The binder, a nanobody, covered a largely helical surface of fungal prefoldin subunit 2, where two helices lie alongside a pair of strands and a loop. The structures, and all the gains, losses and unchanged outcomes described here, were computational estimates rather than measurements.

Target sequence: MSQNDIVKEFNAYKQELQGLASKAGELEMEIEEHKLVIDTIKPMEPERTCFRLINGVLVERTVKEVLPALEANLEGISKIISVIMEQYKKKETEFIEFQKKNKIRDGQINQS

Starting nanobody sequence: EVQLVESGGGLVQAGGSLRLSCVASGITLANSILAWYRQPPGNERDWVATIYEDFPAYADSVKGRFTVSRDNAKNTLYLQMNSLEPEDTATYYCWDTSREIWGQGTLVTVSS

The predicted pose of the binder on its target:
Amino acid sequence: MSQNDIVKEFNAYKQELQGLASKAGELEMEIEEHKLVIDTIKPMEPERTCFRLINGVLVERTVKEVLPALEANLEGISKIISVIMEQYKKKETEFIEFQKKNKIRDGQINQS
Amino acid sequence: EVQLVESGGGLVQAGGSLRLSCVASGITLANSILAWYRQPPGNERDWVATIYEDFPAYADSVKGRFTVSRDNAKNTLYLQMNSLEPEDTATYYCWDTSREIWGQGTLVTVSS
């Protein structure tokens, strides 16, 4: 593997790890938003109107419609985060091995 | 005018395979959190799989047998179902988490 190939692959690993972390963070924000709404509407009457802002449009729903959907969404999103974190750990292990093979200091191309 | 349309259901013998499609119109599926649910006869809707970008997650009952994927160019969500069992008999629905929209469903019947 040439020196240019090593630098290119090093940067590709860094970019992928950063992207995985960023995606997990975005989904954690979705979970926090879902939890906030669930906590707000859960004590309400099942038939009570609960307007949802969806793609810039207010959509009329009831609590009994929205609550199960939000809870199901949490389950799916939480499992996606677990998948992303598993892939992050796997890619991180590959990156460490790549750095050892090419005698690179963690997180940097060796300059000293 | 936002619509999700499932297709690909039918009758199949146990051990067989089916591929379900969900075509969206009026919205772009890119960057959406998308899911498949199923409703067995006489039962409630159960979560099957969720996908965000290229990261899938699955219910334990289908893991290893089902594969969720998407083709952003075709604005389509897929569910590849292998090693089908009679317990997989249900109406399958696609779900856009952000827009809280269901499709009309496609019936899958798995005979023993």

Numbering runs sequentially along each chain, without an antibody scheme. At the start, the binder's CDR2 lay across target Leu20, Lys23 and Leu27 on one helix and the stretch from Gly76 to Gln87 on the other. Binder Ile33, in CDR1, met target Leu27 and Ile77, while framework residues Tyr37 and Trp47 rested along the second helix. CDR3 reached target Ala69 and Asn73 and the strand residues Arg52, Ile54 and Arg61. Each mutant was made from the baseline, the best design up to that point, and compared with it.

The CDR2 swaps Phe55Trp and Ala57Phe were together predicted to be severely damaging. Binder Phe55 had lain against target Leu20, Lys23, Ile84 and Gln87, and Ala57 against Lys79 and Ile80. The mutant could not be placed on the target reliably, so its contacts were unknown. Two larger side chains may have crowded the helices, but neither could be blamed individually. The starting design remained the baseline.

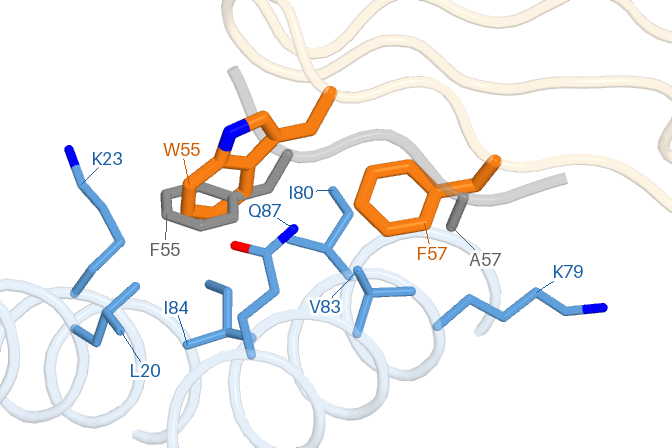
Phe55Trp and Ala57Phe near target Leu20, Lys23, Ile80 and Ile84, with old side chains in gray, new ones in orange and target residues in blue. In every panel, a dashed line is a polar contact in that particular model; the text goes by what most predictions agree on, which may be fewer bonds.

With Pro56Gln in CDR2 and Arg99His in CDR3, predicted affinity increased. Binder Gln56 only grazed target Ile80 and Val83, as proline had, and His99 took over the arginine's contact with target Ile54. Elsewhere, binder Phe55 gained target Ile80 and binder Thr97 gained Ile77. Binder Ile33 lost Leu27, Trp47 lost Gly76, and Tyr52 lost its hydrogen bond to Glu26. These shifts suggested a small resettling of the interface without singling out either swap. Both were carried forward.

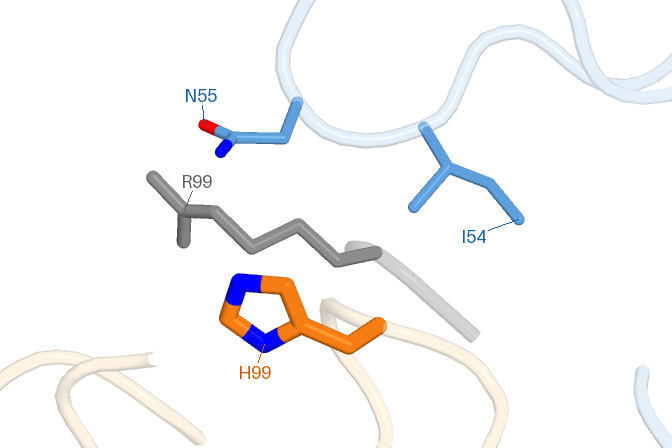
Arg99His beside target Ile54 and Asn55.

Thr50Val, in CDR2, was expected to help. Both side chains sat against target Gly76 and Ile80. Valine has nearly the shape of threonine, with a methyl in place of the hydroxyl, so it probably suited this nonpolar spot better. Binder Tyr37 also gained a hydrogen bond to target Glu75, while binder Ala57 slipped away from Lys79 and Thr97 from Ile77. This mutant became the baseline.

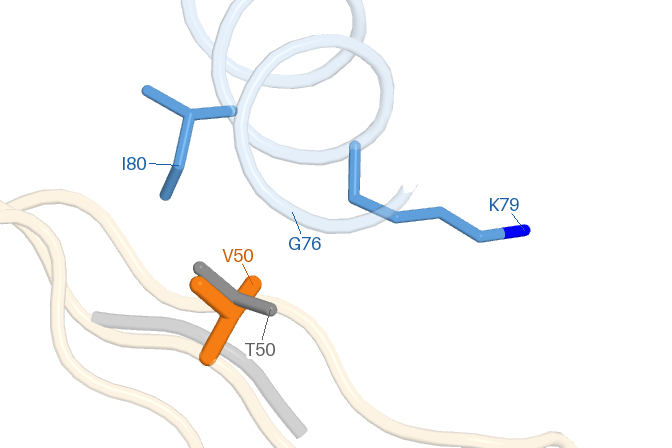
Thr50Val with target Gly76, Lys79 and Ile80.

Combining Ile51Val and Tyr52Arg in CDR2 made the modelled interaction much weaker. Binder position 51 hardly reached target Ile80 with either residue. Binder Tyr52 had covered target Lys23, Leu27 and Ile80, whereas arginine kept only Ile80. A new contact between binder Trp102 and target Ala72 did not compensate. Trading a flat ring for a positive charge near Lys23 was a plausible cause, though it was not tested alone. The pair was dropped.

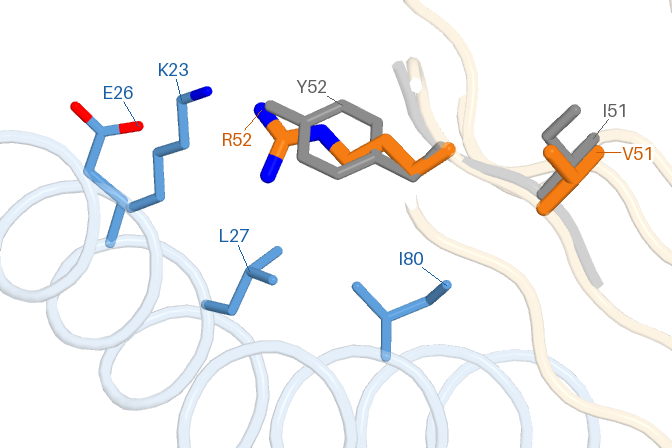
Tyr52Arg and Ile51Val with target Lys23, Glu26, Leu27 and Ile80.

Phe55Tyr was predicted to be tolerated, with no clear change. The tyrosine ring met the same target residues as phenylalanine: Leu20, Lys23, Ile80, Val83, Ile84 and Gln87. The patch apparently had room for a hydroxyl but offered no reward for it, and the baseline kept Phe55.

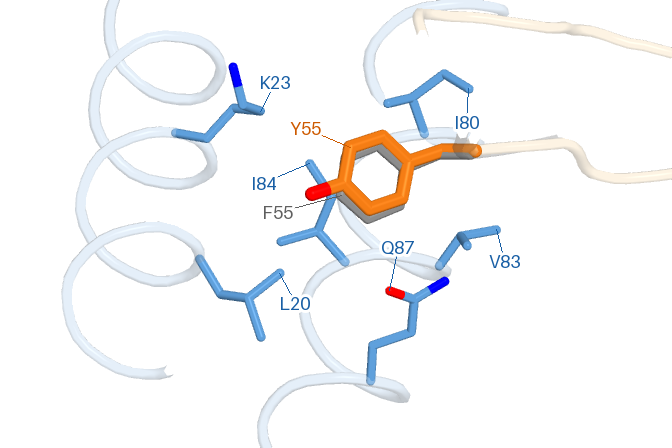
Phe55Tyr among target Leu20, Lys23, Ile80, Val83, Ile84 and Gln87.

For the mutant carrying Ile33Leu in CDR1 and Thr97Ile in CDR3, predicted affinity was far lower. Binder Leu33 retained target Ile77 and added Ile80, and Ile97 retained both the backbone hydrogen bond and the close contact with target Asn73. Binder Glu100 lost target Ile54, but the contacts did little to explain so large a fall. Neither swap was kept.

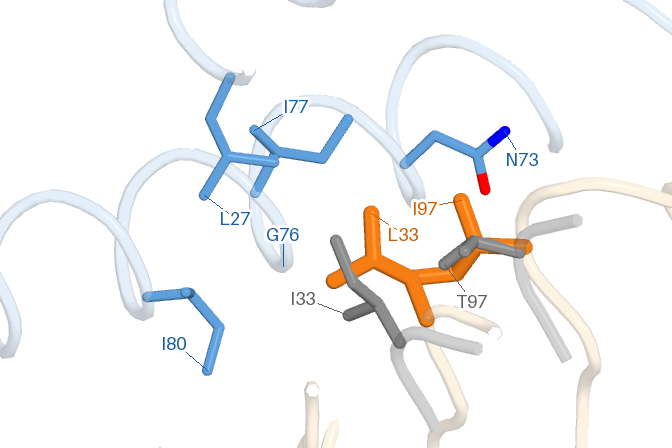
Ile33Leu and Thr97Ile with target Leu27, Asn73, Ile77 and Ile80.

The CDR3 pair His99Leu and Glu100His was expected to hurt badly. Binder Leu99 only brushed target Ile54, where histidine had rested. Binder Glu100 had formed a salt bridge with target Arg52 and lain against Ile54. His100 instead met His34, Arg52, Leu70 and Asn73, hydrogen bonding to Arg52 and Asn73. Binder Tyr37 also lost its bond to target Glu75. The new contacts seemed a poor substitute for the charge pair and the hold on Ile54, and the baseline stood.

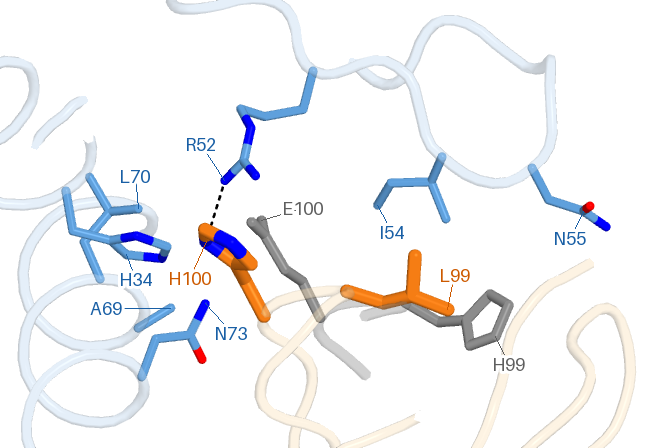
Glu100His and His99Leu with target His34, Arg52, Ile54, Leu70 and Asn73.

Predicted affinity decreased sharply with Ile33Gly. Isoleucine had rested against target Ile77, and glycine, which has no side chain, made no lasting contact. Binder Phe55 also lost target Val83, although Ala57 regained Lys79. The swap probably left a gap over a hydrophobic part of the helix and may have loosened CDR1. Ile33 stayed.

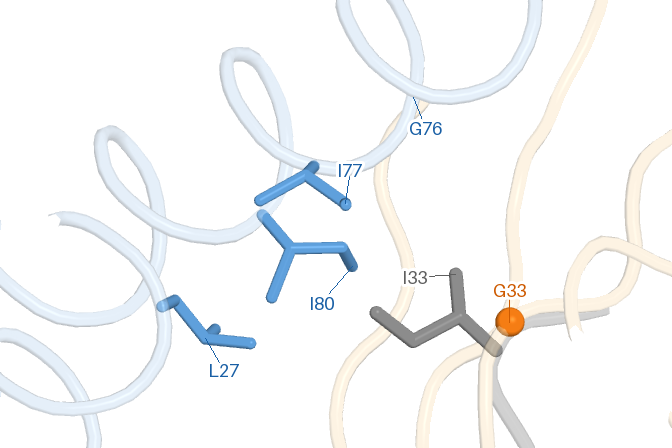
Ile33Gly with target Leu27, Gly76, Ile77 and Ile80.

Ala57Asp left predicted affinity about the same. Alanine had been only loosely near target Lys79 and Val83. Aspartate settled against Val83 but formed no salt bridge with the lysine, and binder Trp102 picked up target Ala72. This position seemed peripheral enough to accept a small charged residue, but the swap was not adopted.

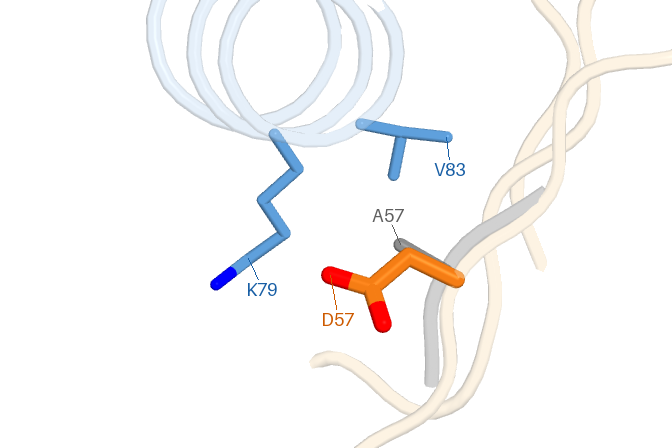
Ala57Asp beside target Lys79 and Val83.

The modelled interaction got weaker with Glu100Ser. Serine hydrogen bonded to target Arg52 and Asn73, but gave up the glutamate's salt bridge to Arg52 and its contact with Ile54. Because this swap was made alone, it pointed directly to the value of glutamate here, probably for both its charge and its reach. The baseline kept Glu100.

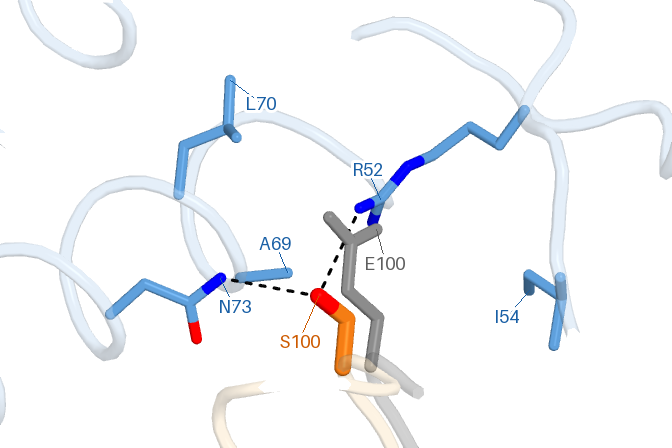
Glu100Ser with target Arg52, Ile54 and Asn73.

Phe55Lys together with Glu100Pro was predicted to be highly damaging. No dependable binding arrangement emerged, so new contacts could not be read. The swaps removed the binder's ring from the target patch around Leu20 and Ile84 and its acid from beside target Arg52. Disturbing both ends of the interface may have been too much, and the mutant was set aside.

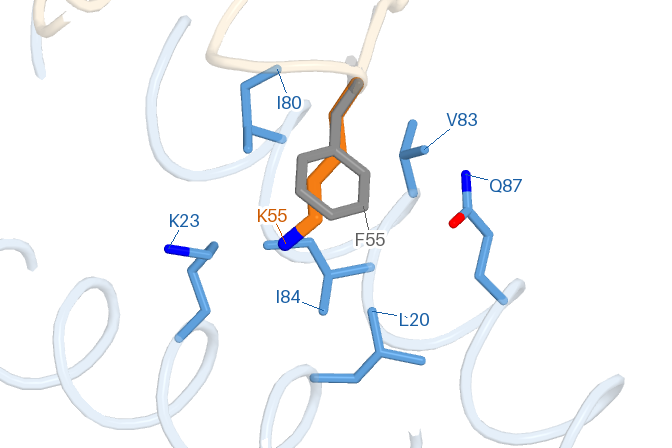
Phe55Lys, with the mutant laid onto the earlier design's pose, near target Leu20, Lys23, Ile80 and Ile84.

Ile51Trp was expected to hurt. Tryptophan, like isoleucine, made only glancing contact with target Ile80, and binder Trp102 gained target Ala72. The contacts did not account for the result, though the bulky ring might have fitted poorly within the nanobody itself. Ile51 was retained.

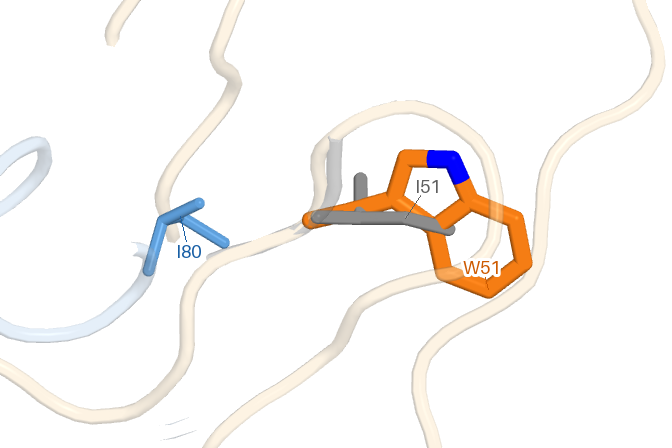
Ile51Trp near target Ile80.

Gln56Val was predicted to be roughly neutral. Glutamine had skimmed target Ile80 and Val83, and valine skimmed only Val83. Neither side chain seemed to contribute much directly, and the baseline was unchanged.

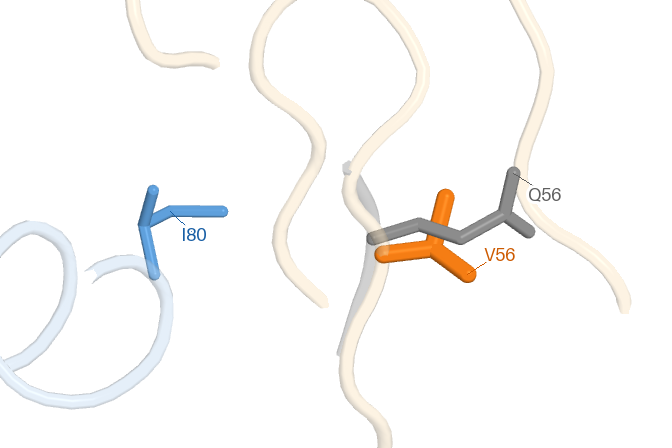
Gln56Val near target Ile80.

When Gln56Arg was paired with Glu100Asp, predicted affinity was much lower. Binder Arg56 remained at the margin, just reaching target Val83. Asp100 preserved the salt bridge with target Arg52 but, being a carbon shorter, no longer met Ile54. This hinted that charge alone was insufficient at position 100, although the arginine could also have been responsible. Both swaps were discarded.

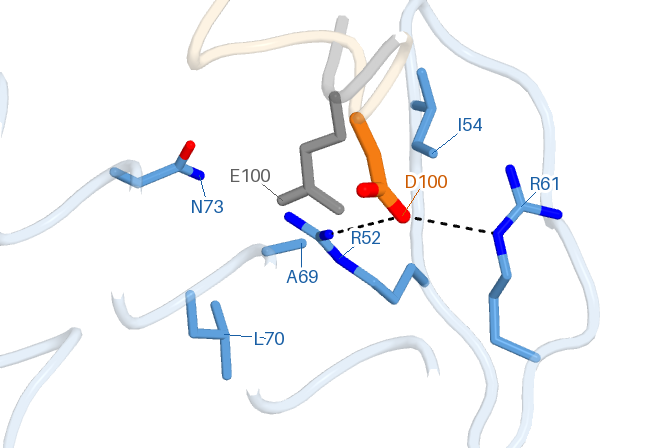
Glu100Asp with target Arg52, Ile54 and Arg61.

Phe55Pro decreased predicted affinity. Proline still touched target Ile80, Val83 and Ile84, but lost Leu20, Lys23 and Gln87. Its small ring apparently could not span the two helices as phenylalanine and tyrosine had. Phe55 stayed in the baseline.

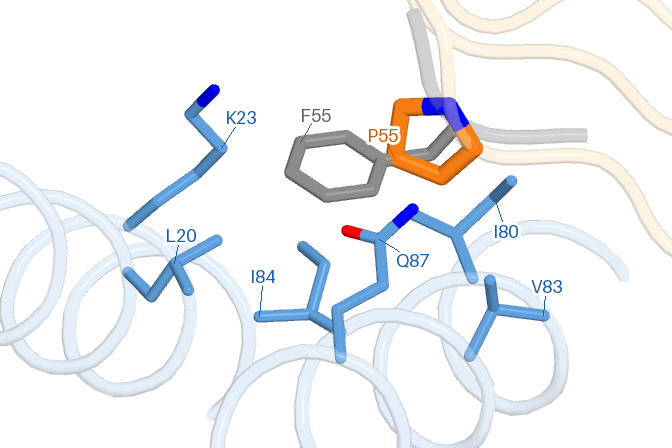
Phe55Pro among target Leu20, Lys23, Ile80, Val83, Ile84 and Gln87.

Thr97Asn, in CDR3, was predicted to be advantageous. Threonine had lain against target Asn73 and made a backbone hydrogen bond to it. Asparagine kept those interactions and added hydrogen bonds to the backbone and side chain of Asn73. An amide can both donate and accept, which probably made it a good partner for the target's own amide. The swap was kept.

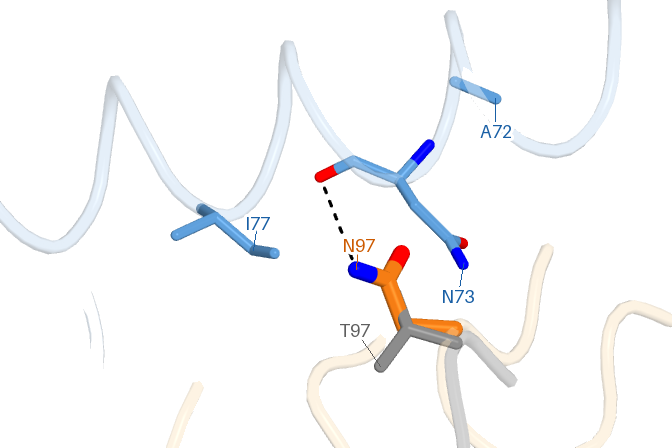
Thr97Asn with target Ala72, Asn73 and Ile77.

That mutant was the best design overall. It carried Thr50Val, Pro56Gln, Thr97Asn and Arg99His, and its predicted affinity was far higher than that of the starting design. Its interface was modelled with confidence, and in it binder His99 hydrogen bonded to target Asn55.

Final nanobody sequence: EVQLVESGGGLVQAGGSLRLSCVASGITLANSILAWYRQPPGNERDWVAVIYEDFQAYADSVKGRFTVSRDNAKNTLYLQMNSLEPEDTATYYCWDNSHEIWGQGTLVTVSS

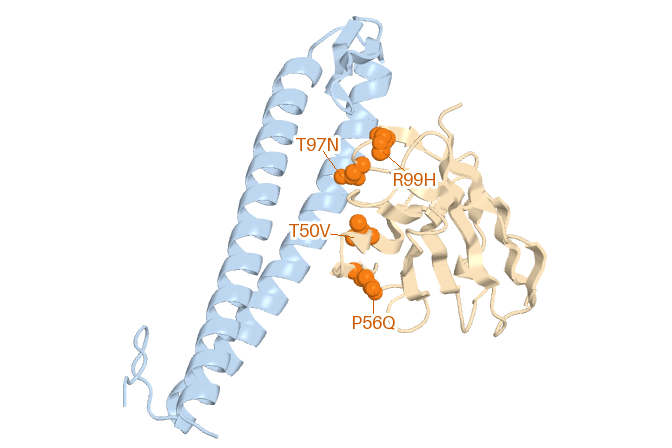
The whole final complex, with the target in pale blue, the binder in pale orange and side chains that differ from the start as orange spheres.

Overall, the predictions favored nonpolar cover on the target's helices and matched polar partners toward its strands. On the helices, that meant phenylalanine or tyrosine at binder position 55 over target Leu20 and Ile84, valine at 50 against Gly76 and Ile80, and isoleucine at 33 against Ile77. Tyr52 over target Leu27 and Ile80 also looked worth keeping, on less direct evidence. In CDR3, they favored asparagine at 97 for target Asn73, and glutamate at 100 to pair with Arg52 while reaching Ile54. Binder positions 56 and 57 accepted some variation. The predictions argued against stripping the side chain from 33, placing proline at 55, putting tryptophan at 51, or giving up the long acidic side chain at 100, even in exchange for new hydrogen bonds.